# Designing a minibinder against a HalX domain

An aspartate sits in the middle of a helical, strongly acidic site on the HalX domain-containing protein from Haladaptatus, with a threonine one turn away on one side and a valine on the other.

The target sequence: MFSDTIVPTMARELDEIRMDLDSVADDASPDVAGEIRSIRKGLTNIPDDEETRQTQYRETEDRLSELEHQADRSVAERLHTLQEDIHVLAEDVGY

The starting 66-residue minibinder: SNRDIELTEEVLEIMQYIIENGPDDADHYIYEIYLLIHEIKDPETKKILRRMTLALKRFLREKRAQ

Computed backbone of the complex, before any changes:
């Protein structure tokens, strides 16, 4: 029921994604950095319900994709890879 | 398909390059890997390569933290 009921490899990957978000935020403009940190905060509360969790991942992908357009090239590329990382988490259940 | 095989080989070559050379612009190469994976049609191949890409990012993170 708690976060430790998530498949261990997925929980570790989520931790790494959050760390990457912090790193990208440190390199981003103030407005983009604020959005990145808001996204990261949303990933610290892992829903128990699979459907809600998948919706949260999808919404996170959409936010990252939209934010990508506001960033300079190097930050945009890193945001894109993070969106892909989230996509992997979302697909592990739906395959 | 032959295209899926060629794309897979290219992804693996880029991963090997990153591992062997530790380039400063590894983030750009990871972005390129994901673009190539998008072109692969076989869903099992895509899943494996995506998981390998996450493992590569972990390897790079641990190396940079040293």
């Amino acid at each position: 029921m708690f976060s430790d009921t998530i498949v261990p490899t997925m929980a570790r990957e989520l931790d790494e994604i959050r760390m990457d978000l912090d790193s990208v935020a440190d390199d981003a403009s103030p407005d983009v950095a604020g959005e990145i940190r808001s996204i990261r905060k949303g990933l610290t509360n892992i829903p128990d319900d699979e459907e809600t969790r998948q919706t949260q991942y999808r919404e996170t992908e959409d936010r990252l994709s939209e934010l990508e357009h506001q960033a300079d090239r190097s930050v945009a590329e890193r945001l894109h890879t993070l969106q892909e990382d989230i996509h992997v988490l979302a697909e592990d259940v739906g395959y | 398909s032959n295209r899926d095989i060629e794309l897979t080989e290219e992804v693996l070559e880029i991963m090997q390059y990153i591992i062997e050379n530790g380039p400063d612009d590894a983030d750009h190469y990871i972005y390129e890997i994901y673009l190539l994976i998008h072109e692969i049609k076989d869903p099992e191949t895509k899943k494996i390569l995506r998981r390998m890409t996450l493992a590569l990012k972990r390897f790079l993170r641990e190396k940079r933290a040293q």

That aspartate is the target's Asp85, and the binder faced it with its second and third helices. All structures and binding effects here were computed, and only experiments could confirm them. Each round applied one or two binder mutations to the current lead, the best design up to that point.

Round 1. With Ile33 to Leu, the predicted interaction with the target benefited. Neither side chain made steady target contact from this spot in helix 2, and the binder's Lys47 stopped resting against the target's Tyr95. The contacts did not explain the gain, but Leu33 was carried forward.

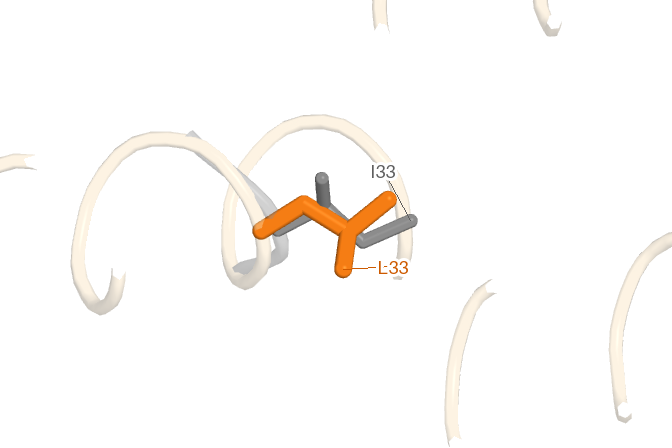
Ile33 to Leu, with no target residue near enough to draw; close-ups show old side chains in gray, new ones in orange and target residues in blue. In every panel, a dashed line is a polar contact in that particular model; the text counts only contacts that most of the models share.

Round 2. Grafting Asp27 to Gln and Lys57 to Arg onto the current lead greatly loosened its modelled grip. In helix 2, Gln27 lay against the target's Arg78 and hydrogen-bonded to its Thr81, but lacked aspartate's salt bridge to Arg78. In helix 3, Arg57 preserved lysine's bridges to the target's Asp20 and Asp85. The lost charge was a plausible cause, though the pairing left that open.

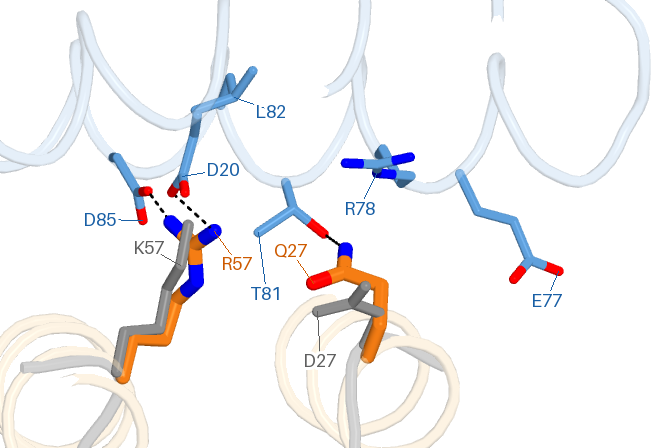
Asp27 to Gln and Lys57 to Arg, with target residues including Asp20, Arg78, Thr81 and Asp85.

Round 3. Asp27 to Gln together with Lys47 to Gln was expected to weaken binding sharply. The bridge to the target's Arg78 gave way to a glancing contact, while position 47, in helix 3, stayed against the target's Glu91. Suspicion again fell on Gln27, without isolating it.

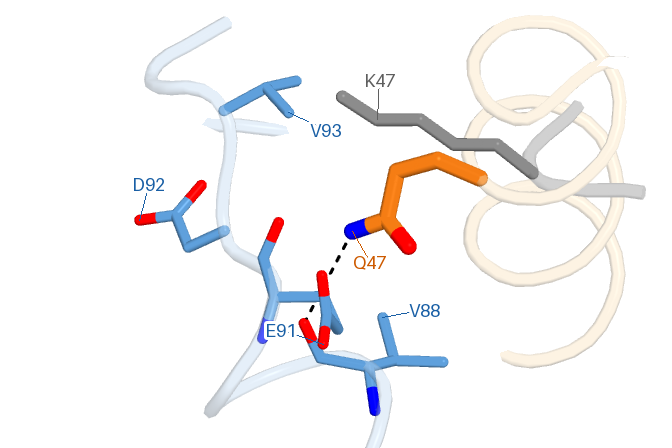
Lys47 to Gln, with the target's Val88, Glu91, Asp92 and Val93.

Round 4. What Ala55 to Asn and Leu60 to Val did, basically, was boost predicted binding. Neither helix 3 position touched the target steadily before or after, but the binder's nearby Lys57 settled against the target's Asp85. The effect may have been indirect, and neither mutation could be credited alone. Both joined the current lead.

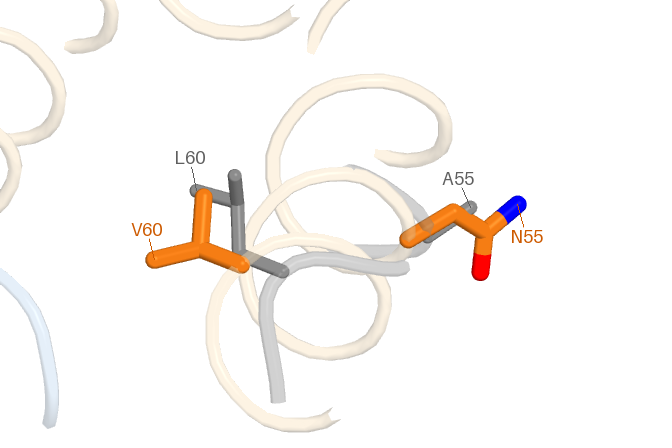
Ala55 to Asn and Leu60 to Val, with no target residue near enough to draw.

Round 5. For the binder carrying Asp27 to Asn, computed association was disfavored relative to the current lead. Asparagine has nearly aspartate's shape but no charge, and it only grazed the target's Arg78 where there had been a salt bridge. This single mutation suggested that the charge itself mattered.

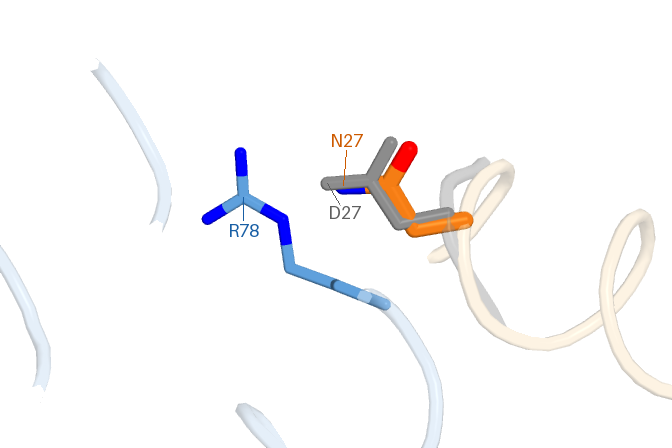
Asp27 to Asn, with the target's Arg78.

Round 6. With Ile30 to Glu, the predicted interaction suffered badly. Ile30, in helix 2, had just brushed the target's Thr81, and the variant could not be placed reliably on the target. A negative charge so near the target's Asp85 was probably repelled.

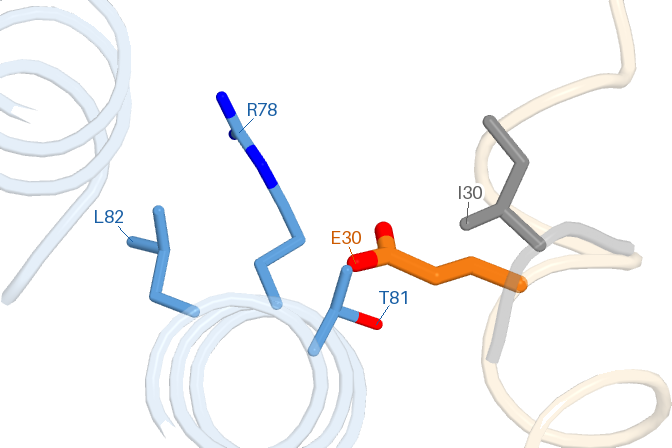
Ile30 to Glu, overlaid on the earlier design's pose, with the target's Arg78, Thr81 and Leu82.

Round 7. Putting Leu54 to Glu into the current lead severely loosened its predicted grip. From helix 3, leucine had nestled against the target's Asp85 and Val88; with glutamate, no dependable arrangement emerged. The mutation likely both removed hydrophobic packing and forced two acids together.

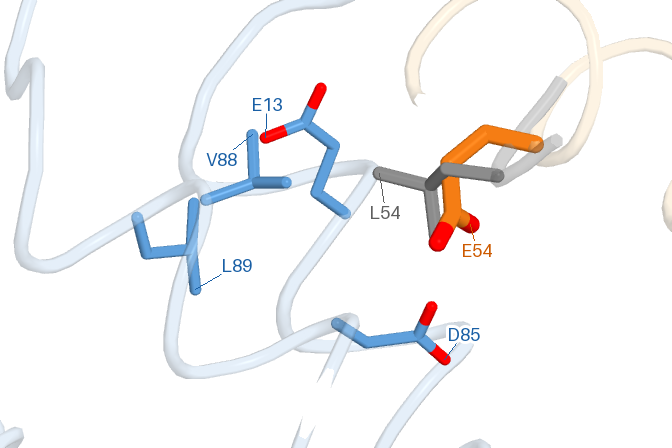
Leu54 to Glu, with the target's Glu13, Asp85, Val88 and Leu89.

Round 8. Tyr34 to Phe was expected to weaken binding. The ring, in helix 2, still lay across the target's Thr81 and Glu84, but without its hydroxyl it lost the hydrogen bond to Asp85. That bond apparently added something that packing alone could not supply.

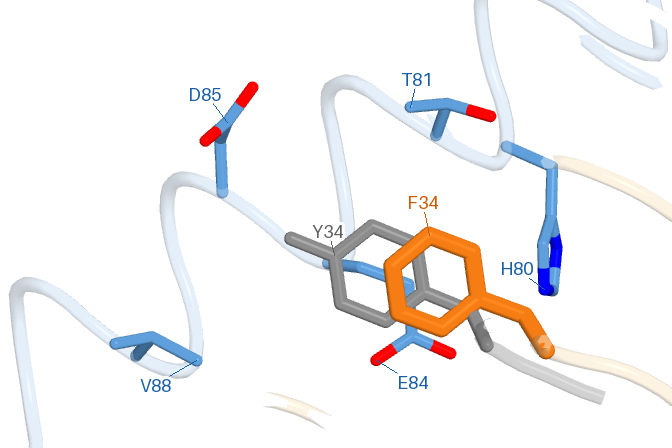
Tyr34 to Phe, with target residues including Thr81, Glu84 and Asp85.

Round 9. What Tyr34 to Arg did was reduce predicted binding drastically. Tyrosine's packing and hydrogen bond gave way to a complex too uncertain to interpret. Arginine might seem a natural partner for the target's Glu84 and Asp85, but this position appeared to need the aromatic ring.

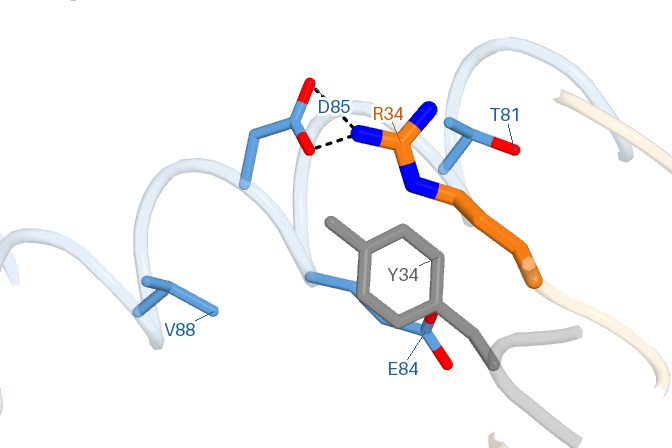
Tyr34 to Arg, with the target's Thr81, Glu84, Asp85 and Val88.

Round 10. For the binder carrying Ile30 to Arg, modelled association was favored over the current lead. Where isoleucine had skimmed the target's Thr81, arginine lay against it and formed a salt bridge with Asp85. The binder's Leu54 also reached the target's Leu89, although the binder's Lys57 and Arg58 lost some packing. A long chain with a positive tip seemed to suit this spot, and Arg30 was kept.

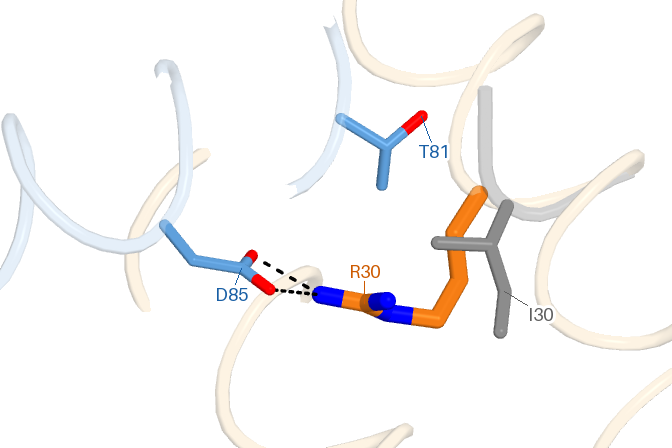
Ile30 to Arg, with the target's Thr81 and Asp85.

Round 11. With Leu54 to Arg and Lys57 to Arg, the computed interaction suffered heavily. Leu54 had covered the target's Asp85, Val88 and Leu89, and Lys57 had bridged its Asp20 and Asp85, but the variant had no trustworthy placement. Losing leucine's hydrophobic fit would agree with round 7, though Arg57 may have contributed.

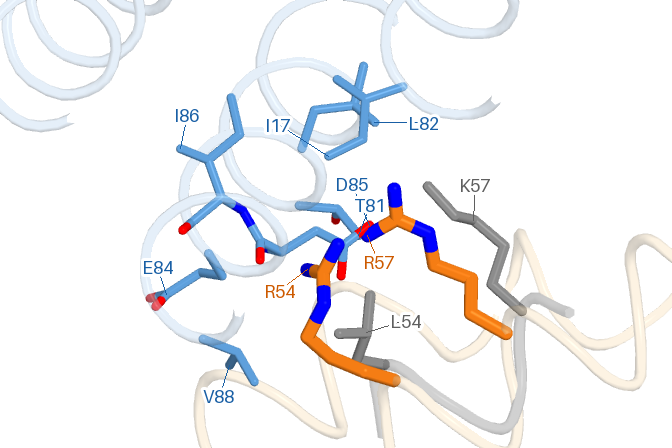
Leu54 to Arg and Lys57 to Arg, overlaid on the earlier design's pose, with target residues including Ile17, Asp85 and Val88.

Round 12. Grafting Arg30 to Asn onto the current lead greatly loosened its predicted grip, leaving the binding geometry uncertain. Asparagine lacks the charge that had paired with the target's Asp85, but so did the tolerated isoleucine. Perhaps a nonpolar stretch beside the target's Thr81, which isoleucine and arginine both offer, mattered too.

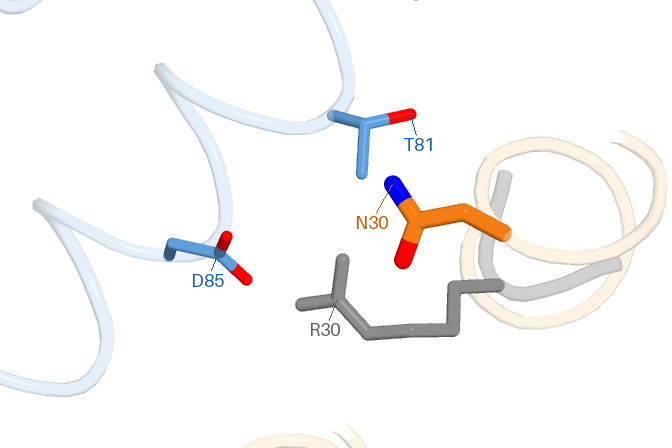
Arg30 to Asn, overlaid on the earlier design's pose, with the target's Thr81 and Asp85.

Round 13. Asn2 to Pro was expected to leave binding about as it was. Neither residue had lasting target contact, and the position lay at the start of helix 1, where proline is usually tolerated. The current lead stayed unchanged.

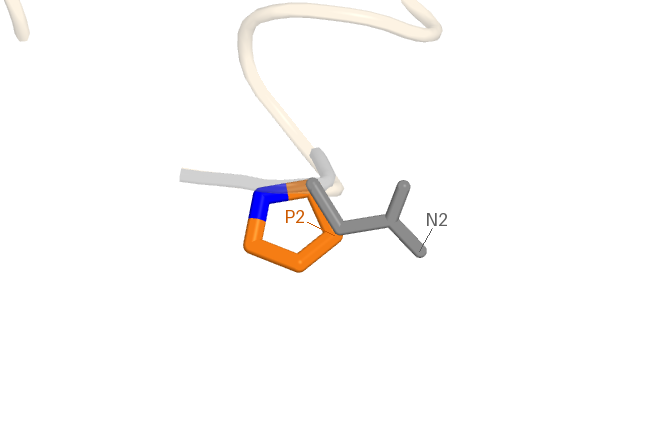
Asn2 to Pro, with no target residue near enough to draw.

Round 14. What Arg30 to Asn and Tyr31 to Lys did was cut predicted binding steeply. In helix 2, Arg30 had engaged the target's Thr81 and Asp85, and Tyr31 had leaned on its Glu77 and His80. The variant could not be positioned with confidence. Since Asn30 alone had done similar damage, the effect of Lys31 remained unknown.

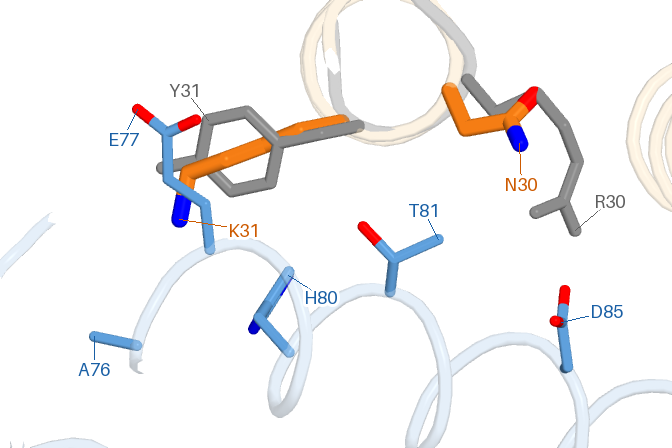
Arg30 to Asn and Tyr31 to Lys, overlaid on the earlier design's pose, with target residues including Glu77, His80, Thr81 and Asp85.

Round 15. For the binder carrying Glu13 to Asn and Arg30 to Ile, predicted association was disfavored relative to the current lead. The binder's position 13, in helix 1, had no steady target contact either way. Restoring isoleucine removed the bridge to the target's Asp85, and the binder's Leu54 lost touch with the target's Leu89. This mirrored round 10, making position 30 the likelier cause.

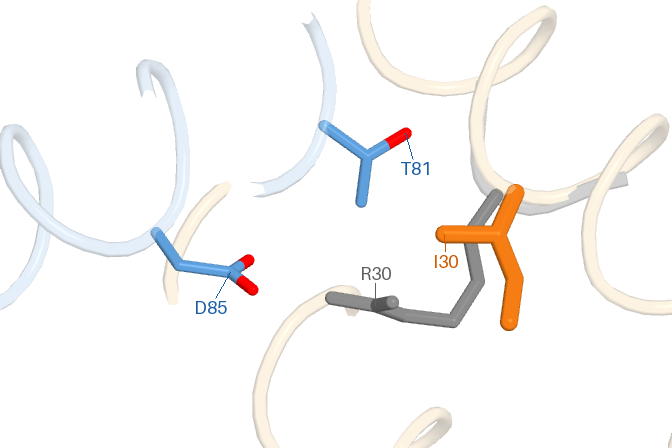
Arg30 to Ile, with the target's Thr81 and Asp85.

Round 16. With His38 to Lys, the modelled interaction was essentially unaffected. His38, in helix 2, had hydrogen-bonded to the target's Glu84 in the starting design, but held no stable contact in the current lead. Lysine made none either and was not kept.

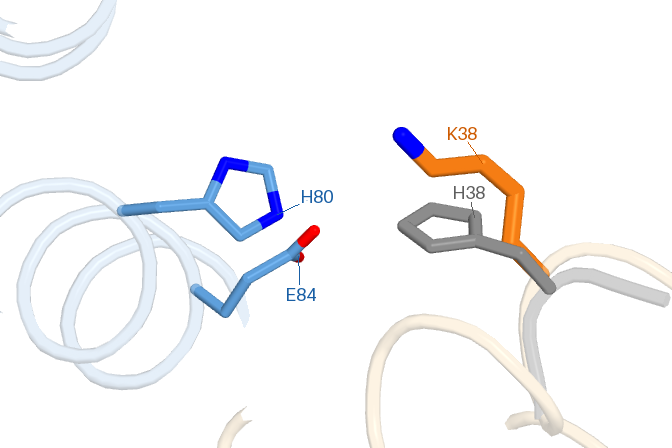
His38 to Lys, with the target's His80 and Glu84.

The best design overall came from round 10 and carried Ile30 to Arg, Ile33 to Leu, Ala55 to Asn and Leu60 to Val. It was predicted to bind far better than the start, with a confidently modelled interface.

Its sequence: SNRDIELTEEVLEIMQYIIENGPDDADHYRYELYLLIHEIKDPETKKILRRMTLNLKRFVREKRAQ

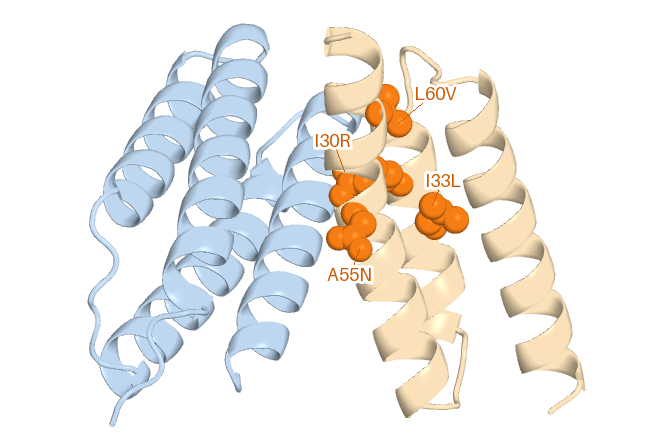
The whole final complex, with the target in pale blue, the binder in pale orange and side chains that differ from the start as orange spheres.

The predictions favored a binder that surrounds the target's Asp85 with complementary side chains. On the binder, that meant arginine at 30 for packing and a salt bridge, tyrosine at 34 for its ring and hydroxyl, and hydrophobic leucine at 54 against the target's Val88 and Leu89. The binder's Lys57 bridged the target's Asp20 and Asp85, though it was never varied alone. Aspartate was preferred at binder position 27, even though its bridge to the target's Arg78 was not among the final contacts.

Around that center, the binder's His28 and Tyr31 met the target's Glu77, while the binder's Arg50, Arg51, Arg58 and Arg61 paired with other target acids; none of these was tested individually. The predictions argued against glutamate or asparagine at binder position 30, a charge at 54, and losing the ring or hydroxyl at 34. Even on this acidic surface, they favored added positive charge only where it reached a partner and preserved the aromatic and hydrophobic packing.